Substitutions in an antibody Fv modelled against L antigen family member 3

The target was L antigen family member 3 from Bdelloidea: MDFACELNIPLLTTRHAEIVYNTVRIDREPKKNVQRIEKLNNNVLNVRFEAEEAKFIRVAVESYLEKINSILRTIQRFDPNL

The starting antibody Fv had these heavy and light chains: VH: QVQLQESGPGLVKPSETLSLTCTVSGFSSSFQLFHWVRQAPGKGLEWLGVISKRGSTKYNTPFTSRLTISVDTSKNQFSLKLSSVTAADTAVYYCARENYVGFDHWGQGTLVTVSS VL: EIVLTQSPDFQSVTPKEKVTITCRASQSVGRYLHWYQQKPDQSPKLLIKHAKTLHSGIPSRFSGSGSGTDFTLTINSLEAEDAATYYCQQEDELPITFGQGTKLEIK

Computed backbone of the complex, before any changes:
């Protein structure tokens, strides 16, 4: 794999991090051209993307961050005391 | 695969309470919200309210005095009670799941008719 | 409360033609607008999420565009099975609201 990107995403609480982590893992779409590895440590979500071309990483990262933002807005809107 | 199914009486008398249950089958361990939406015959979709698995609720404003949504997590069931019904409450009632983006799973709907 | 106004209310269309349906919000909803398809006697089905993203399993002839207050659902090369009522829905703030619907029929 010629390209990689690693993100460390601190979330507000351990509970938020658990919800995000479990939700993005369940909603994973199979991608042949990008490998994605997630780990959760307390409130920090670590994710690593690996691909043969940088454009595949850019698309994957953008999609991943959009999912996280949507989950967080849903929590805030419907269950803010989570 | 997540599946939702509404159940309850199809006929309710005016002034009485409409009571429906949504049973969720297929498993998800992630954050989920469950919505109730209704559709009067030949009309559009109207959002009624939402509940989380922890029992947190939000209701659409016209229904705040008449609507109760509840959850029984041991049975994977969510319920709707709408009191003091009139003919205007005749509709197909849907339950739907939200997993963070839109309502991606819907029950088949159940017609409830309010008639004397 | 955010009002969504769809146009047209009804359209009769020929197969293989391009169809455009619009949704206008009474205030900005950013990108938090979804599109649903409802065939006769069926539950709604999610088509487009966040204005532009196809939901899993939806044919590529469906596309969405727009942000803020003006949104468009486009069906390129209409198929017979696309005869349905289409609804937009905002999820930017409570209460959740739907457009009034656009019914498509095939000539």
């Amino acid at each position: 794999m010629d390209f990689a990107c690693e993100l460390n995403i601190p979330l507000l609480t351990t509970r938020h991090a658990e919800i995000v982590y479990n939700t993005v893992r369940i909603d994973r779409e199979p991608k042949k051209n990008v490998q994605r590895i997630e780990k959760l440590n307390n409130n920090v979500l670590n994710v690593r993307f690996e691909a043969e071309e940088a454009k595949f990483i850019r698309v994957a990262v953008e999609s991943y961050l959009e999912k996280i933002n949507s989950i967080l807005r849903t929590i805030q809107r419907f269950d803010p005391n989570l | 695969q997540v599946q939702l199914q509404e159940s309850g009486p199809g006929l309710v008398k005016p002034s009485e309470t409409l009571s429906l249950t949504c049973t969720v089958s297929g498993f998800s361990s992630s954050f989920q919200l469950f919505h109730w939406v209704r559709q009067a015959p030949g009309k559009g979709l109207e959002w009624l309210g939402v509940i989380s698995k922890r029992g947190s609720t939000k209701y659409n404003t016209p229904f705040t005095s008449r609507l109760t949504i509840s959850v029984d997590t041991s049975k994977n069931q969510f319920s709707l009670k709408l009191s003091s019904v009139t003919a205007a409450d005749t509709a197909v009632y849907y339950c739907a799941r939200e997993n963070y983006v839109g309502f991606d799973h819907w029950g088949q709907g159940t017609l409830v008719t309010v008639s004397s | 409360e955010i009002v969504l106004t769809q146009s047209p209310d009804f359209q009769s269309v020929t197969p293989k033609e391009k169809v455009t349906i619009t949704c206008r919000a009474s205030q900005s909803v950013g990108r938090y607008l979804h599109w649903y398809q409802q065939k006769p006697d069926q539950s709604p089905k999610l088509l487009i999420k966040h204005a532009k993203t196809l939901h899993s399993g939806i044919p590529s002839r469906f596309s969405g565009s727009g942000s803020g207050t003006d949104f468009t659902l486009t069906i390129n090369s209409l198929e017979a099975e696309d005869a349905a009522t289409y609804y937009c829905q905002q999820e930017d703030e409570l209460p959740i609201t739907f457009g009034q619907g656009t019914k498509l029929e095939i000539k």

The site was largely helical, taking in target residues from I19 to D27 and from K67 to F78, plus the loop that followed. Heavy Y100 reached across both stretches, aliphatic side chains from both antibody chains gathered around target F78, and light Y32 and light D92 held target R73.

Antibody residues are always marked heavy or light, and unmarked residues belong to the target. Numbering is sequential along each chain and follows no antibody scheme. All structures and outcomes here were computed, not measured, so real binding may differ. Each candidate was built on the best design so far, called the template.

The first candidate combined heavy S56A/Y100R with light Y32L/L94S. Heavy S56 had grazed F78 and D79, while heavy Y100 had lain against T23, K67, S70 and I71 and hydrogen-bonded to D27 and, through a backbone bond, to T74. Light Y32 had hydrogen-bonded to R73, and light L94 had rested on F78. Predicted binding was far weaker. The antibody could not be placed reliably, so there were no new contacts to read. Removing so much aromatic and hydrophobic surface probably undermined the interface, though no single substitution could be blamed.

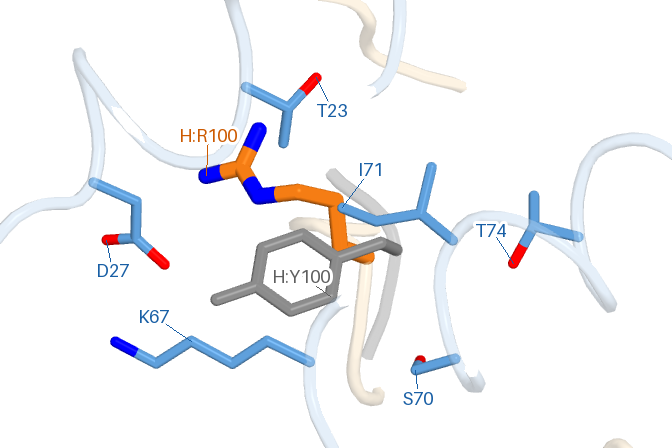
Heavy Y100R is shown with T23, D27, K67, S70, I71 and T74, with the old side chain in gray, the new one in orange and target residues in blue. Throughout, dashed lines are the polar contacts of just the one model drawn; the description keeps to bonds found in a majority of the models.

Next came heavy S29G with light R31K. The serine had brushed I26, and the arginine had lain loosely near E66, N69 and S70. The ranking was essentially unchanged, and the starting design remained the template. The glycine stayed marginal, and the lysine formed a salt bridge with E66, which may have gained little because pairing charges costs them some of their hydration.

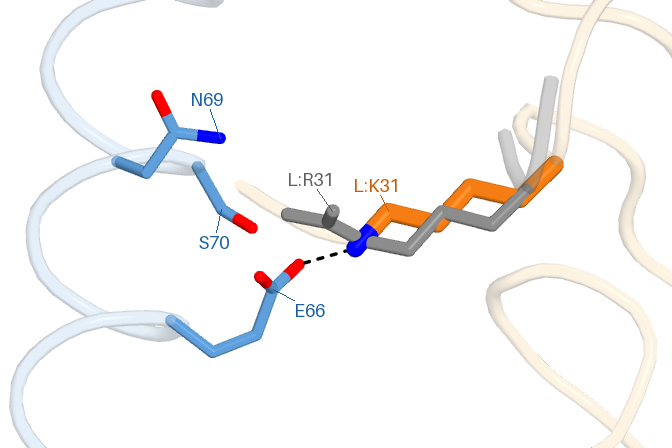
Light R31K is shown with target E66, N69 and S70.

The third candidate paired heavy F31Y with light R31N. The phenylalanine had sat against I19, T74, I75 and L82, and the arginine had only skimmed the target. The calculation showed no preference, so neither substitution was kept. The tyrosine now lay against R15, E18, I19 and N22, and the asparagine hydrogen-bonded to E66. However, heavy Y100 lost D27 and K67, and heavy R54 approached the like-charged R15, so gains and losses may have cancelled.

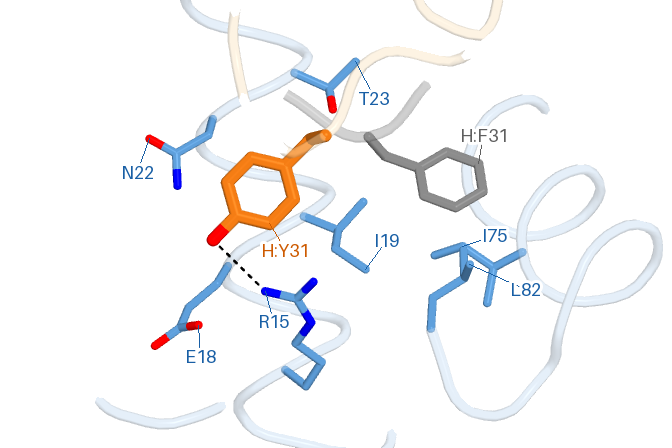
Heavy F31Y is shown with target R15, E18, I19, N22, T23, I75 and L82.

Heavy K53T/E98M replaced a lysine with no lasting target contact and a glutamate at the fringe of T74 and F78. This pair was favored by the calculation and became the template. The methionine settled against F78, while the threonine stayed out of contact. Elsewhere, heavy F31 exchanged T74 for D79, light R31 hydrogen-bonded to S70, and light L94 reached R77. A flexible nonpolar side chain plausibly suited the F78 ring better than a carboxylate, although the methionine was not tested alone.

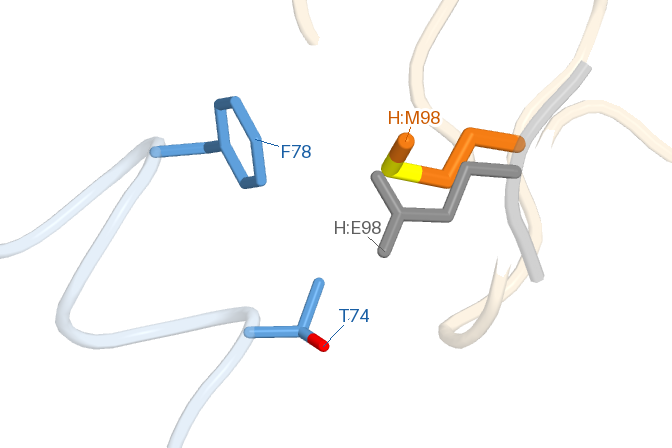
Heavy E98M is shown with target T74 and F78.

On that template, light R31Y/E93D altered the arginine that now bonded to S70 and a glutamate that just reached R77. Predicted binding held level, and the template stood. The tyrosine leaned on E66 and hydrogen-bonded to it, and the aspartate formed a salt bridge with R77. Here too, new polar contacts brought no evident benefit.

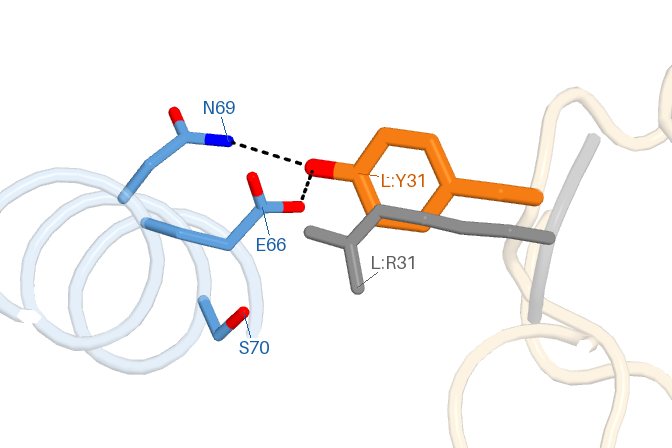
Light R31Y is shown with target E66, N69 and S70.

The sixth candidate, heavy N99I/V101I, changed both neighbors of heavy Y100. In the template, the asparagine had only grazed T23 and T74, and the valine had no persistent partner on the target. The pair was predicted to stabilize the complex and was carried forward. Heavy I99 lightly met T23, I26 and T74, heavy I101 stayed clear, and light E91 gained a backbone hydrogen bond with R73. These contacts explained little, though the isoleucines may have helped shape the loop.

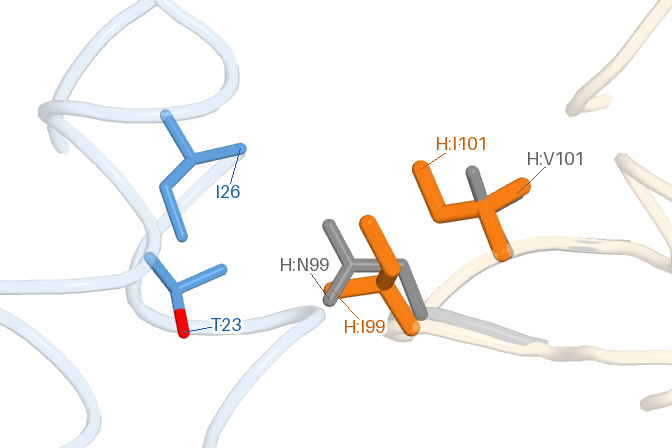
Heavy N99I/V101I is shown with target T23 and I26.

Heavy F31Y then returned, with light R31K/E91D/I96V. At this stage heavy F31 touched I19, I75 and D79, light R31 had a salt bridge with E66, light E91 had its backbone bond with R73, and light I96 rested on F78. The candidate ranked higher and became the template. This time the tyrosine hydrogen-bonded to D79 while staying against I19. Light K31 kept the salt bridge and light V96 kept F78, whereas light D91 only brushed R77 and F78, and light L94 lost R77. The bond to D79 was a plausible contributor, but four substitutions had arrived together, and the same tyrosine had sat differently in the third candidate.

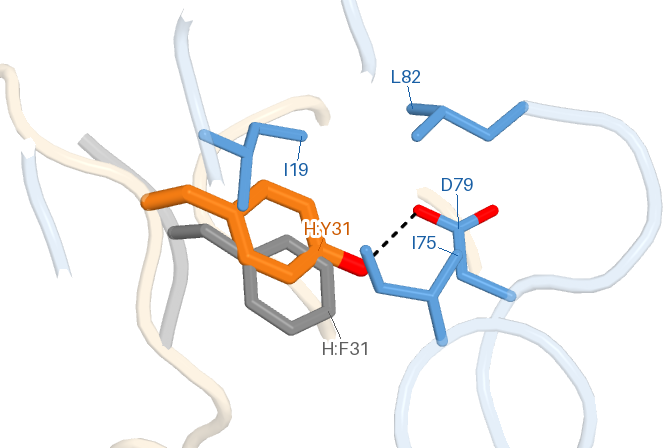
Heavy F31Y is shown with target I19, I75, D79 and L82.

The eighth candidate joined heavy Y31L to light K31E/D91F/L94Y. Heavy Y31 had engaged I19 and D79, light K31 had paired with E66, light D91 had been marginal, and light L94 had lain on F78. The calculation strongly disfavored it. The leucine met I19, T23, I71, T74 and I75, and the new tyrosine covered R77 and F78, but the phenylalanine scarcely reached T74 and the glutamate found no partner, perhaps repelled by E66. Heavy H35, heavy S52 and heavy K58 lost contacts with F78, D79 and P80, respectively. New contacts around N22 and T23 apparently could not repay a looser hold on that stretch.

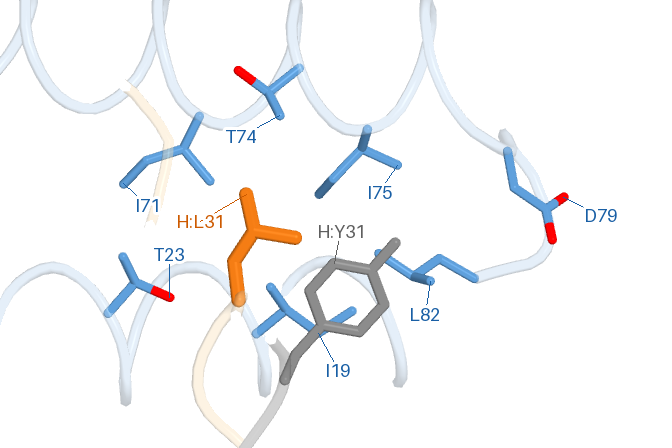
Heavy Y31L is shown with target I19, T23, I71, T74, I75, D79 and L82.

Heavy Y31F/I99V removed the hydroxyl from the tyrosine bonded to D79 and shortened an isoleucine lying loosely by T23 and I26. Predicted binding was weaker, and the pair was dropped. The phenylalanine touched I19, I75 and D79 without a hydrogen bond, and the valine remained peripheral. This supported a role for the hydroxyl, although the smaller valine might also have mattered.

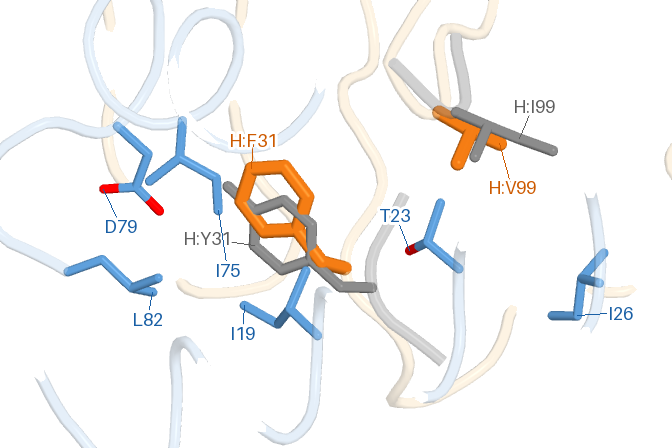
Heavy Y31F/I99V is shown with target I19, T23, I26, I75, D79 and L82.

The tenth candidate was heavy Y31F/R54K/S56D/Y100F. Heavy Y31 and heavy S56 had hydrogen-bonded to D79. Heavy R54 had formed a salt bridge with it while reaching L82 and the backbone of N81, and heavy Y100 had spanned the helices and bonded to D27. The set was predicted to destabilize the complex greatly. Those polar links to D79 vanished, the lysine only grazed L82, and heavy D56 put a negative charge beside D79. Heavy F100 kept the backbone bond with T74 but lost the hydrogen bond to D27 and its contact with K67 and S70. Charge repulsion probably compounded the loss of partners for both target aspartates.

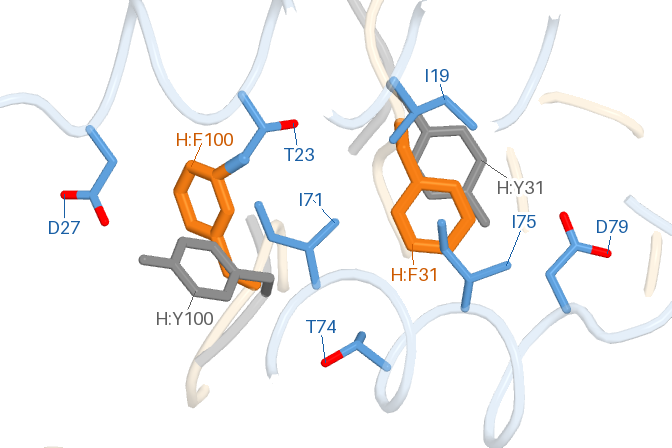
Heavy Y31F/Y100F is shown with target I19, T23, D27, I71, T74, I75 and D79.

Heavy T53K with light K31R restored two starting residues, replacing a threonine that was out of contact and the lysine paired with E66. The candidate ranked about level, leaving the template in place. Heavy K53 still had no stable partner, and the arginine preserved the salt bridge. Either basic residue seemed to serve opposite E66, and the indifference at heavy position 53 suggested that heavy M98 had supplied the fourth candidate's gain.

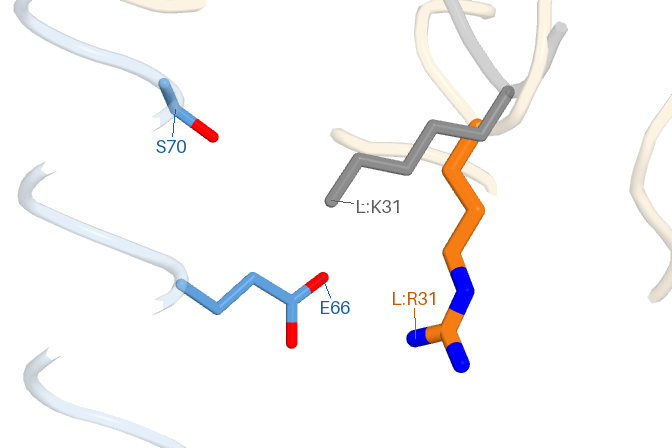
Light K31R is shown with target E66 and S70.

Then came heavy L33F/Y100Q with light Y32W/V96D. Heavy L33 and light V96 had both contacted F78, heavy Y100 had bridged the helices, and light Y32 had bonded to R73. This combination ranked far lower. Heavy F33 spread over T74, I75, F78 and D79, but the glutamine lost D27, K67 and S70. The tryptophan lay against R73 without a hydrogen bond, and the aspartate gave up F78 for a salt bridge with R77. Losing the bridging ring and bringing a charge into the nonpolar cluster were both likely costs.

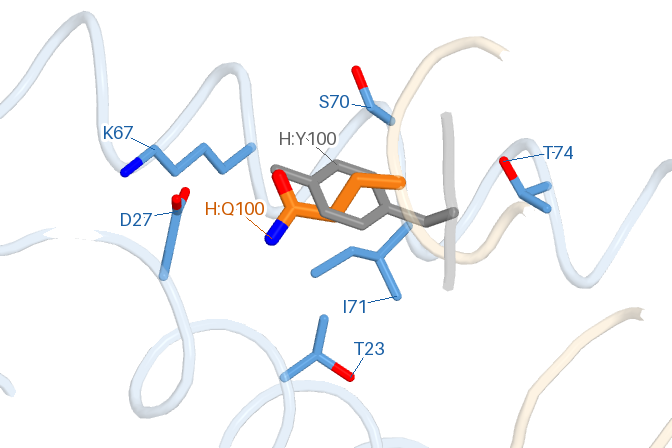
Heavy Y100Q is shown with target T23, D27, K67, S70, I71 and T74.

The thirteenth candidate paired heavy R54S with light H55Q. The arginine had engaged D79, N81 and L82 while sitting near R15, and the histidine had made no regular target contact. Predicted binding was about the same, and the template was retained. The serine hydrogen-bonded to D79, the glutamine stayed away, and heavy Y31 picked up L82. The arginine was apparently dispensable, perhaps because serine still satisfied D79 without repelling R15.

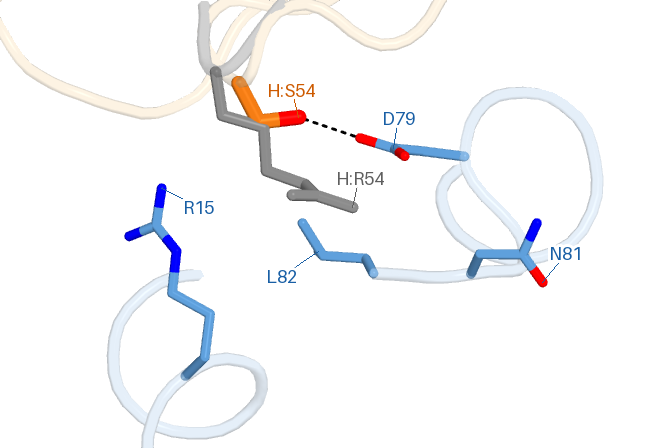
Heavy R54S is shown with target R15, D79, N81 and L82.

Heavy T53R/M98F was combined with light K31R/V96I. Heavy M98 and light V96 had lain against F78, light K31 had paired with E66, and heavy T53 had been free of the target. The substitutions were predicted to diminish binding sharply. Contacts with F78 and E66 survived, and heavy R53 stayed clear, but heavy F98 now also pressed on T74, while heavy Y100 lost both its packing and its backbone bond there. Since light R31 and light I96 had been tolerated earlier, the likeliest explanation was that the rigid new ring crowded heavy Y100 away from T74.

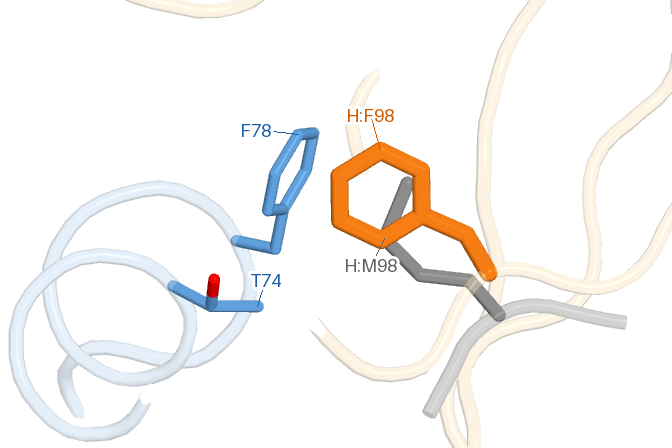
Heavy M98F is shown with target T74 and F78.

Heavy Y31I with light H50Y replaced the tyrosine that engaged I19 and D79 and a histidine that skimmed S70. The calculation disfavored the pair. The isoleucine touched I19 and I75 but not D79, and light Y50 only brushed E66 and S70. Heavy S56 lost its bond to D79, heavy K58 lost P80, and light V96 lost F78, while contacts grew around N22 and T23. As in the leucine candidate, the antibody seemed to have shifted its hold away from the D79 loop.

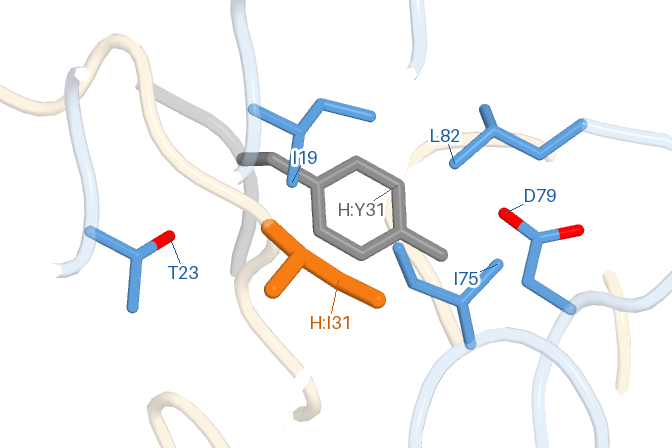
Heavy Y31I is shown with target I19, T23, I75, D79 and L82.

The best design was therefore the seventh candidate, which had accumulated heavy F31Y/K53T/E98M/N99I/V101I and light R31K/E91D/I96V. It ranked far higher than the start, and its interface was predicted with confidence.

Its sequences were: VH: QVQLQESGPGLVKPSETLSLTCTVSGFSSSYQLFHWVRQAPGKGLEWLGVISTRGSTKYNTPFTSRLTISVDTSKNQFSLKLSSVTAADTAVYYCARMIYIGFDHWGQGTLVTVSS VL: EIVLTQSPDFQSVTPKEKVTITCRASQSVGKYLHWYQQKPDQSPKLLIKHAKTLHSGIPSRFSGSGSGTDFTLTINSLEAEDAATYYCQQDDELPVTFGQGTKLEIK

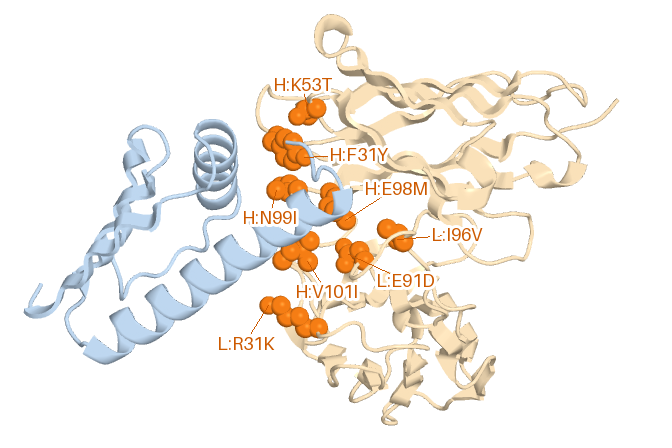
The whole final complex is shown with the target in pale blue, the antibody in pale orange and the side chains that differ from the start as orange spheres.

Taken together, the predictions favored a largely nonpolar enclosure for target F78, formed by heavy L33, heavy H35, heavy V50, a flexible methionine at heavy 98, and aliphatic residues at light 94 and light 96. They favored hydrogen-bond donors around D79, namely tyrosine at heavy 31, serines at heavy 52 and heavy 56, and arginine or serine at heavy 54. Across the helices they favored tyrosine at heavy 100, flanked by isoleucines and bonded to D27 and T74, with light Y32 and light D92 holding R73. Lysine or arginine at light 31 suited E66, though new polar contacts there brought little by themselves.

The disfavored candidates had replaced heavy Y100, removed the bond from heavy Y31 to D79, put an aromatic ring at heavy 98, or placed acidic residues where the antibody faced D79, E66 or F78. Because substitutions always came in groups, each of these warnings remained an inference, but in the predictions, added contacts elsewhere did not make up for disturbing the core around T74, F78 and D79.